The target was the bacterial large ribosomal subunit protein uL22, with the sequence: MQARAYVRGITMSPRKMRVVANLVRGKSVEAAVGMLDLMPKKAAGLISKAIKSAAANAEDKSGGDASVEDLRIHTIAVDGGPIAKRWMPRSMGRANRVNHRTSHLTVVVTDEA

The starting binder was a nanobody (VHH), numbered here sequentially along its chain: DVQLVESGGGLVQAGGSLRLSCAASGFTEPPPFMYWGRQAPGKGREWVSGINVGTGKTAYAKSVKGRFTISRDNAKNTLYLQMNNLKPEDTALYYCARVNLRGYGSVYWGQGTQVTVSS

Predicted starting complex, target first:
């Protein structure tokens, strides 16, 4: 059984997110949350929250049969999101444009080996 | 130039105790956090315990909570794992790890120290 959490529009660059995601890829949910909660990084808090959300979804989907202790991270992926929604290709001043890198975070947890 | 050296492993009977040490050298600054992991034969690596070096906050895997204690001697730049009430399931290669949060999120870890718990 698998369950997913998908977080869109994170106001943090994909590169910063991936540094932390790479450290926990493939780990148990217990290990990942334990490690992330010790890290003094904003990305770690965001990723920890997404992992917990995926674990909660797994418990809901299984009717309570899936224990967090049996879950591991099957997939953790960070994709680039849209750059700043207020861009205007012809009319915006080039020196004044604020580029906001965004990220989409996908977490899939599983109780299978 | 950086090195982590684990020691203190050995053969012990179930119910016994061991204290593991991890000496760090070649690092110019204390890490923000460190952890112990272990790998049993034929199994993947398992996270065991971690410590935030600055705050002293600790965390443990459920399988070892109450039996293992992580600590650090800041003056000696040495990480410890006190392991009490050892079980055969604790048999593994134990390693300490230091995380580099620059670049791609790399991990420095040593060769490990073997702990074998006989029944």
């Amino acid at each position: 059984m698998q369950a997913r959490a998908y977080v869109r529009g994170i106001t943090m660059s994909p590169r910063k997110m991936r540094v932390v995601a790479n450290l926990v890829r493939g780990k148990s949910v217990e290990a990942a949350v334990g490690m992330l909660d010790l890290m003094p990084k904003k990305a770690a808090g965001l990723i920890s929250k997404a992992i917990k959300s995926a674990a909660a979804n797994a418990e809901d989907k299984s009717g309570g049969d899936a224990s967090v202790e049996d879950l591991r991270i099957h997939t953790i992926a960070v994709d680039g999101g849209p750059i700043a929604k207020r861009w205007m290709p012809r009319s915006m001043g080039r020196a004044n444009r604020v580029n906001h890198r965004t990220s989409h975070l996908t977490v899939v947890v599983t109780d299978e080996a | 130039d950086v090195q982590l050296v684990e020691s203190g492993g050995g053969l012990v009977q179930a119910g016994g105790s061991l204290r593991l040490s991890c000496a760090a050298s070649g690092f110019t600054e204390p890490p923000p956090f460190m952890y112990w992991g272990r790998q049993a034969p034929g199994k993947g690596r398992e996270w065991v315990s971690g410590i935030n070096v600055g705050t002293g906050k600790t965390a443990y895997a459920k399988s070892v909570k109450g039996r293992f204690t992580i600590s650090r001697d800041n003056a000696k730049n040495t990480l410890y794992l006190q392991m009490n009430n050892l079980k055969p399931e604790d048999t593994a290669l134990y390693y300490c790890a230091r995380v580099n949060l620059r670049g791609y999120g790399s991990v420095y870890w040593g060769q490990g120290t073997q702990v074998t718990v006989s029944s």

All structures and binding effects described here were predicted by a model, and experiments might show otherwise.

The replacement K57F, in the binder's CDR2, was flagged as probably binding far more loosely than the template, meaning the best design so far and at this stage the starting nanobody. K57 had rested against target L38, whereas the phenylalanine mutant could not be placed on the target with confidence. Lysine can offer a leucine its flexible methylene chain while keeping its charge in water, an arrangement that a rigid ring may have been unable to reproduce.

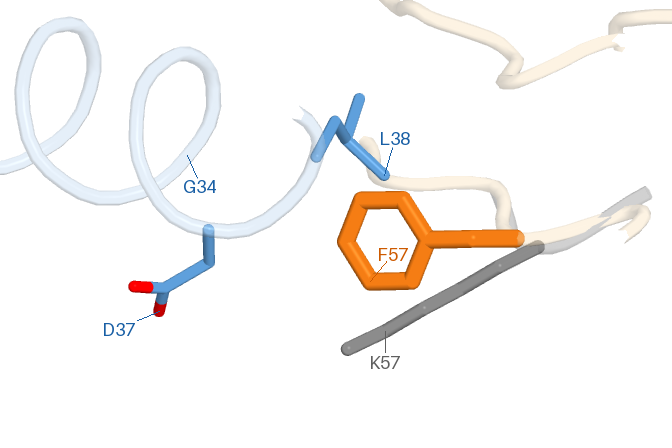
K57F is laid onto the earlier design's pose, with the old side chain in gray, the new one in orange, and target G34, D37 and L38 in blue. Throughout, dashed lines are the polar contacts of just the one model drawn; only those that persist from model to model count as bonds in the text.

Once G105Y was introduced into CDR3, the predicted interaction with the target weakened. The glycine had only grazed V19 and L23, on a helical part of the target, and with tyrosine no reliable binding arrangement emerged. Although these neighbors were nonpolar, there may have been little room for a ring beside them, or the loop may have needed glycine's backbone freedom.

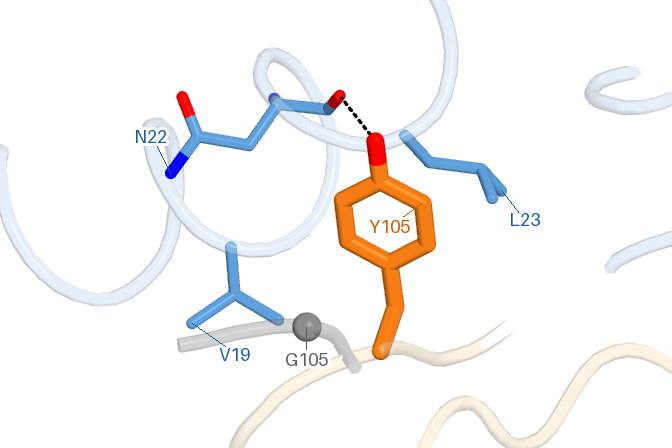
G105Y is shown with target V19, N22 and L23.

Against the target, the CDR1 mutant Y35N was predicted to perform worse than the template. Y35 had lain against target M35, but the position of the mutant on the target was uncertain. A short, polar amide is a poor partner for a methionine side chain, so the loss of nonpolar surface was a plausible cause.

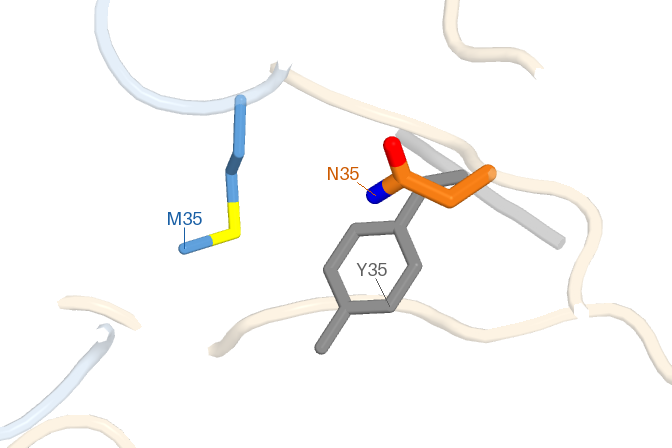
Y35N is shown with target M35.

The binder bearing G105V was expected to hold the target less well than the template. Glycine's faint contact with target V19 and L23 gave way to a complex with no well-defined geometry. Valine is smaller than tyrosine and chemically well matched to these residues, which suggested that the difficulty lay in space or loop conformation and went beyond the bulk of an aromatic ring.

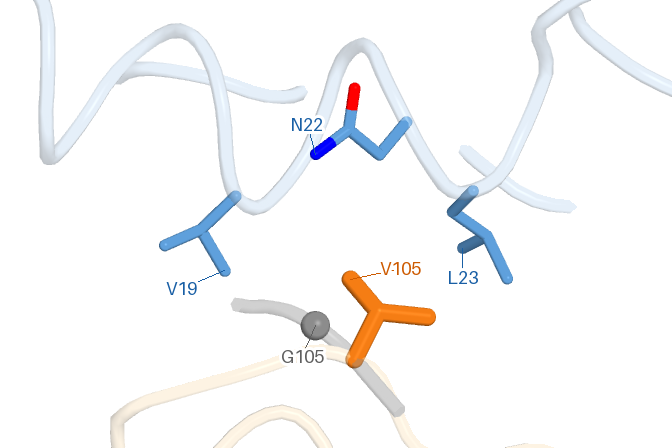
G105V is shown with target V19, N22 and L23.

According to the prediction, N52M in CDR2 would make binding much weaker. N52 had formed a hydrogen bond to the backbone of target L38, at the end of a helix, and the mutant had no dependable placement. Backbone groups at helix ends often have hydrogen-bonding capacity to spare. An amide can satisfy it, and methionine's inability to do the same probably contributed to the loss.

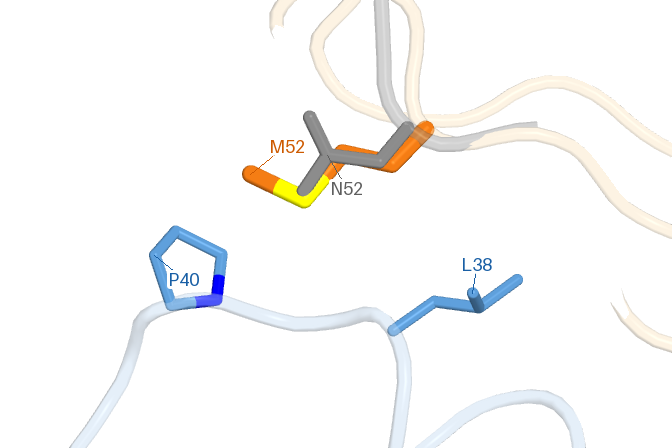
N52M is shown with target L38 and P40.

Y35L was flagged as probably indistinguishable from the template in binding. Leucine sat against target M35 just as tyrosine had done. Taken with the asparagine mutant, this implied that position 35 needed a sizeable hydrophobic side chain, while the aromatic ring and hydroxyl were dispensable. As the replacement brought no gain, the template kept its tyrosine.

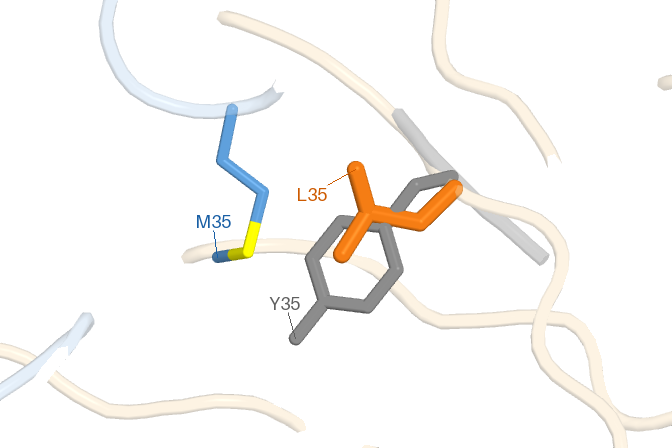
Y35L is shown with target M35.

With G103R introduced into CDR3, the modelled interaction weakened. G103 had made only glancing contact with target V19, and no trustworthy contacts could be assigned to the arginine. Target R15 lay nearby, so repulsion between like charges was one possible explanation. The loss of a flexible glycine from the loop was another.

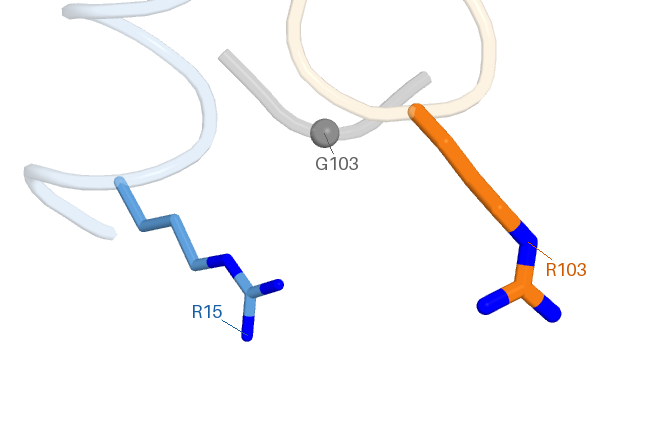
G103R is shown with target R15.

Against the target, the CDR3 mutant Y104D was computed to perform better than the template. The backbone hydrogen bond between Y104 and target N22 disappeared, and the aspartate merely brushed target V19. The new contacts arose elsewhere: binder F33 now met target M35 and L38, and binder L101 reached target M39. Removing the large ring may have let the binder settle more closely onto this hydrophobic patch, and a negative charge may also have suited the neighborhood of target R15. The Y104D mutant became the template.

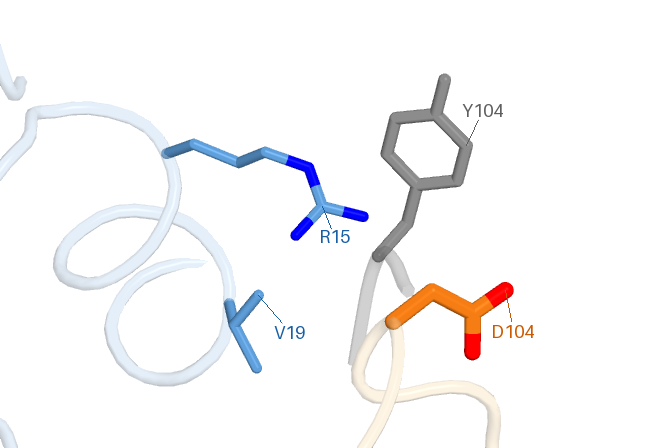
Y104D is shown with target R15 and V19.

The binder bearing N52S was predicted to adhere far less well than this new template. Serine scarcely reached target L38 and did not retain the hydrogen bond to its backbone, and binder L101 lost its contact with target M39. Serine can form hydrogen bonds but is shorter than asparagine, so polarity without the proper reach and geometry appeared to be insufficient.

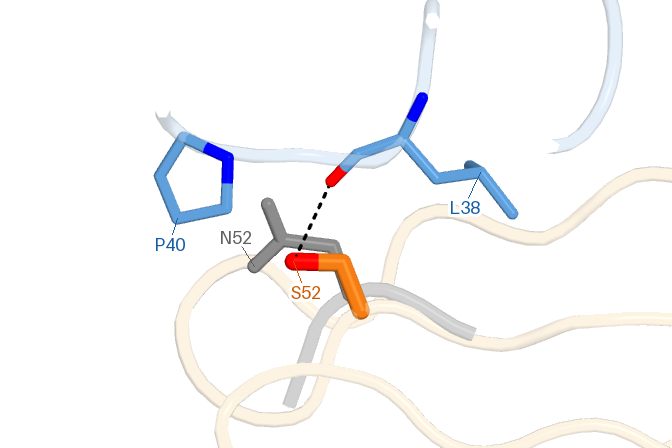
N52S is shown with target L38 and P40.

By the model's estimate, F33W in CDR1 would make binding much weaker. Phenylalanine had nestled against target M35, L38 and M39. Tryptophan kept M39 and picked up target P40, but gave up M35 and L38, while binder L101 also parted from M39. The larger indole apparently could not occupy the same site, and may have disturbed the neighboring packing as it shifted toward the target's loop.

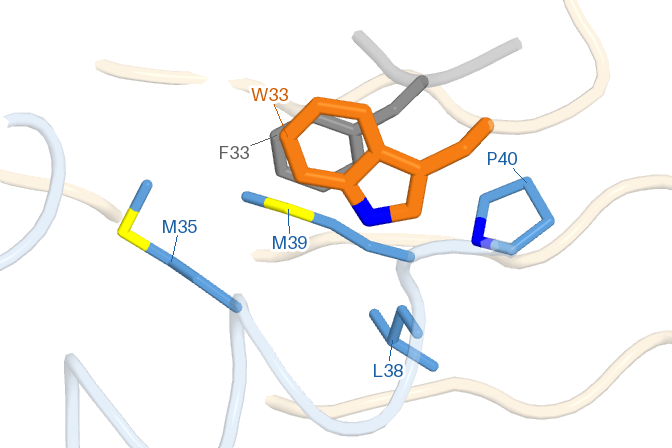
F33W is shown with target M35, L38, M39 and P40.

N52W was flagged as probably giving a far looser complex than the template. Where asparagine had bonded to the backbone of target L38, tryptophan left the binding mode unresolved. A flexible nonpolar chain, a small hydroxyl and a large aromatic group had now all fared badly here, which pointed to a specific need for asparagine's compact amide.

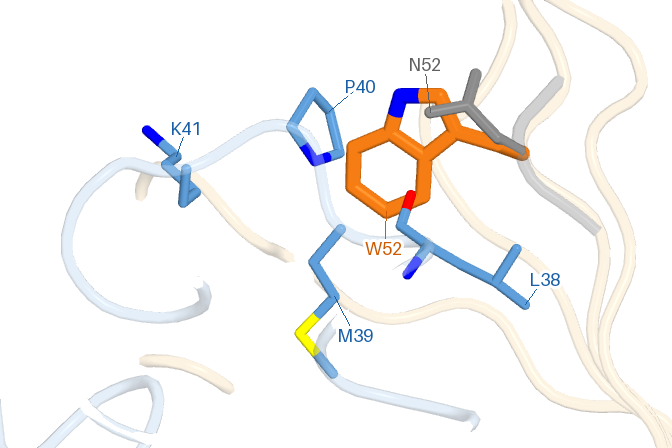
N52W is laid onto the earlier design's pose, with target L38, M39, P40 and K41.

Once G105S was introduced, the computed interaction weakened. Unlike the glycine, which hardly met target V19 and L23, serine pressed against both and formed a hydrogen bond to the backbone of V19. However, binder L101 no longer engaged target M39. Even a small side chain may have moved CDR3 enough to trade a useful contact for less valuable local ones. Like the tyrosine and valine mutants, this one suggested that the loop sat best with glycine at position 105.

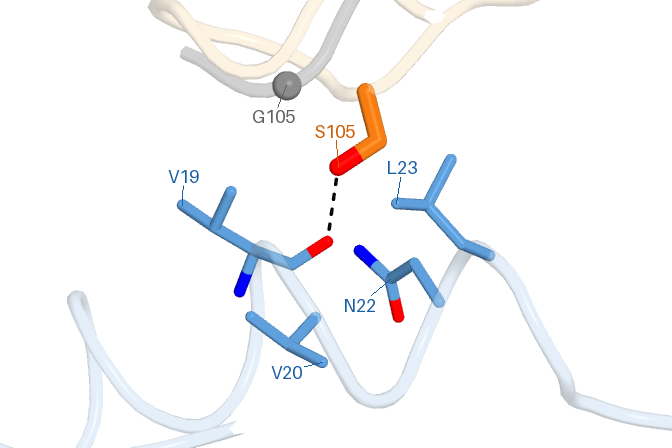
G105S is shown with target V19, V20, N22 and L23.

Against the target, the CDR1 mutant P32D was predicted to outperform the template. Proline had leaned on target P40 and aspartate did the same, so the contacts did not explain the gain. Relief of proline's backbone constraint, or a long-range attraction to basic target residues such as K41, were possibilities only. P32D was carried forward, and the template became P32D/Y104D.

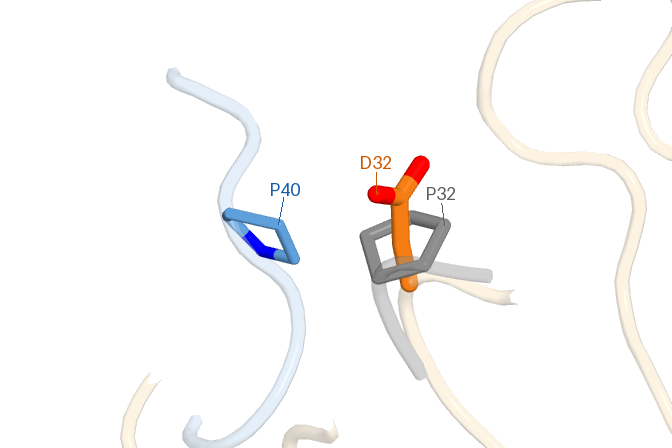
P32D is shown with target P40.

The binder bearing N100S, in CDR3, was expected to hold the target far less well than the template. Neither asparagine nor serine made any lasting contact with the target. Nevertheless, binder D32 lost its contact with target P40, while binder D104 gained a salt bridge to target R15. N100 may therefore have helped to shape the loop from within, and the new ion pair evidently did not compensate for its removal.

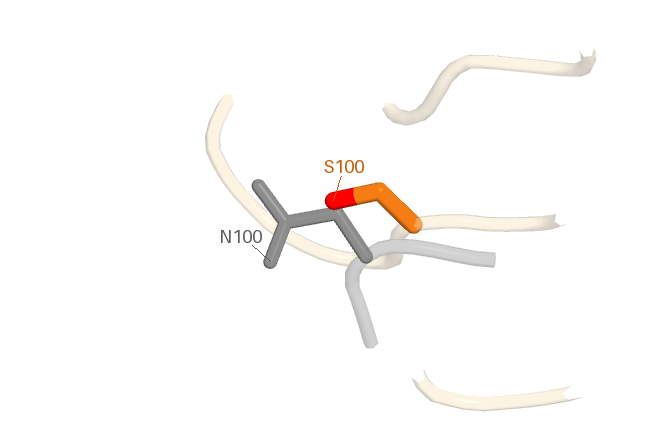
N100S is shown, with no target residue close enough to be drawn.

On this prediction, R102S in CDR3 would make binding much weaker. Arginine had only skimmed target K41, and serine had no persistent partner on the target. The contact between binder D32 and target P40 was again lost. So slight a direct contact could hardly account for so large an effect, and R102 more plausibly acted by supporting the conformation of the binder's own loops.

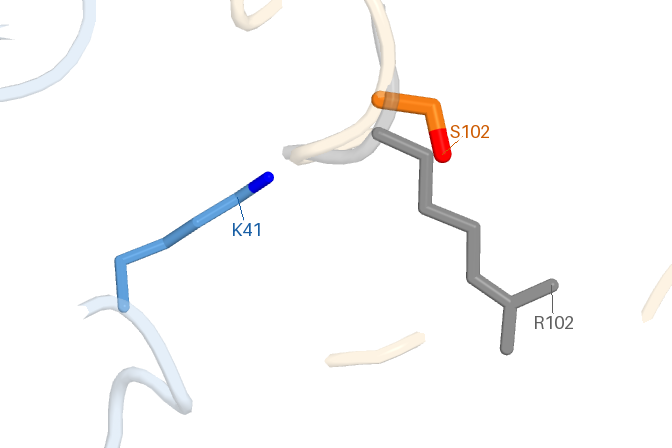
R102S is shown with target K41.

A59M, in CDR2, was flagged as probably binding about as tightly as the template. Alanine had rested on target L38, and methionine preserved that contact while extending to target G34. The position evidently had room for a longer nonpolar chain, but the extra packing may have been offset by the cost of ordering a flexible side chain. Alanine was retained.

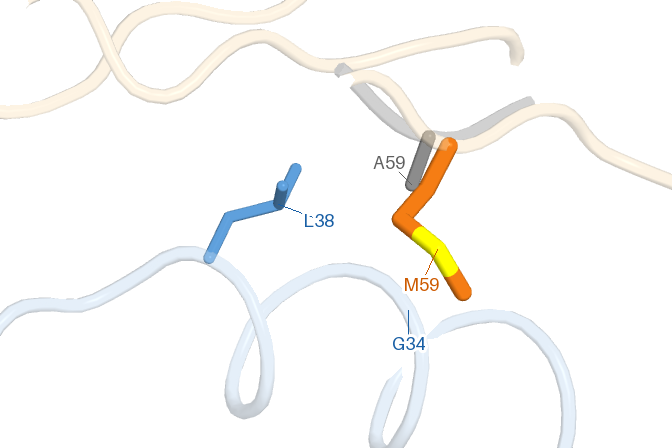
A59M is shown with target G34 and L38.

When F33Y was introduced, the predicted interaction weakened. The ring remained against target L38 and M39 but lost target M35, as tryptophan's had. Tyrosine differs from phenylalanine only by a hydroxyl, which needs space and is costly to bury without a hydrogen-bonding partner. Both mutants were consistent with a snug, nonpolar site fitted to an unsubstituted phenyl ring.

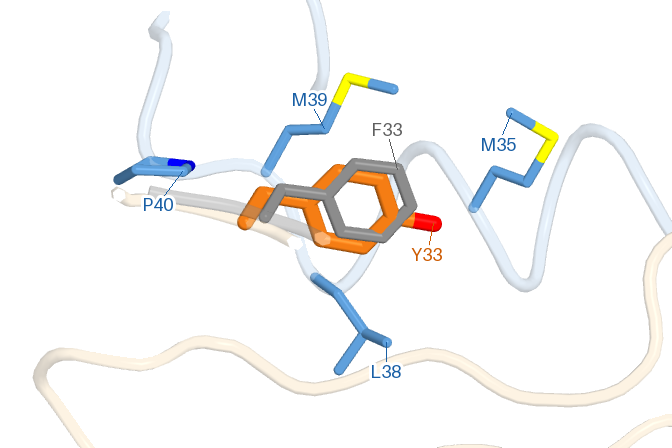
F33Y is shown with target M35, L38, M39 and P40.

Against the target, the CDR2 mutant T58F was computed to perform worse than the template. Threonine and phenylalanine each made only marginal contact with target L38, so the contacts offered no explanation. The ring found no new partner, and it may have unsettled the segment that carried binder K57 and A59.

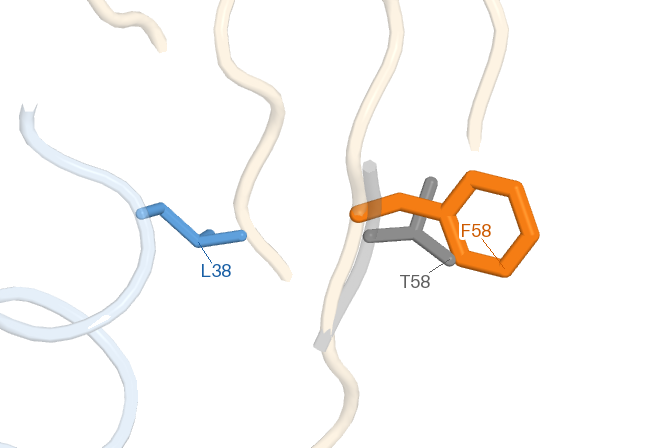
T58F is shown with target L38.

The best design overall was P32D/Y104D. It was predicted to bind far better than the starting nanobody, and its interface was modelled with moderate confidence. Its sequence was: DVQLVESGGGLVQAGGSLRLSCAASGFTEPPDFMYWGRQAPGKGREWVSGINVGTGKTAYAKSVKGRFTISRDNAKNTLYLQMNNLKPEDTALYYCARVNLRGDGSVYWGQGTQVTVSS

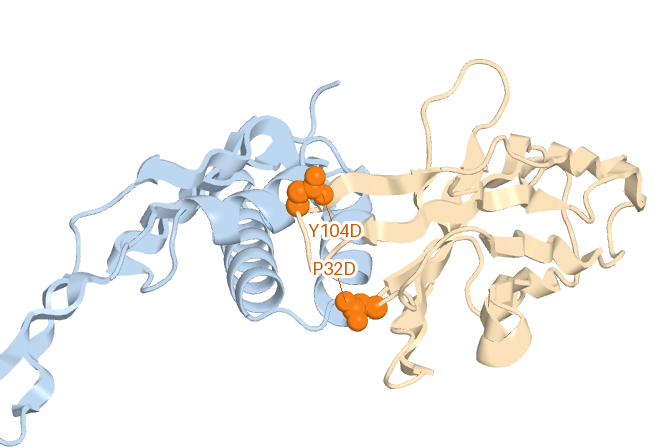
The whole final complex is shown with the target in pale blue, the binder in pale orange, and the side chains introduced by P32D/Y104D as orange spheres.

The predictions favored a binder that covered the target's hydrophobic patch at M35, L38 and M39 with closely fitted nonpolar groups. On the binder, this meant phenylalanine at 33, tyrosine or leucine at 35, and alanine or methionine at 59. Beside them, asparagine at 52 supplied a hydrogen bond to the backbone of target L38, and lysine at 57 suited that residue far better than phenylalanine did. Other binder positions contributed contacts but were never varied: W47 lay on target A31, G34 and M35, V99 on target L23, and L101 on target M39 and K41, while K62 made a backbone hydrogen bond with target E30 and a salt bridge with target E69.

Around this core, the predictions favored aspartate at binder positions 32 and 104, glycine at 103 and 105, and the retention of N100 and R102 despite their little or no contact with the target. They disfavored a larger or hydroxylated ring at 33, a small polar residue at 35, a phenyl ring at 58, and every replacement tried for N52. An added hydrogen bond or salt bridge at the periphery brought no predicted benefit when packing against target M39 or P40 was lost along with it.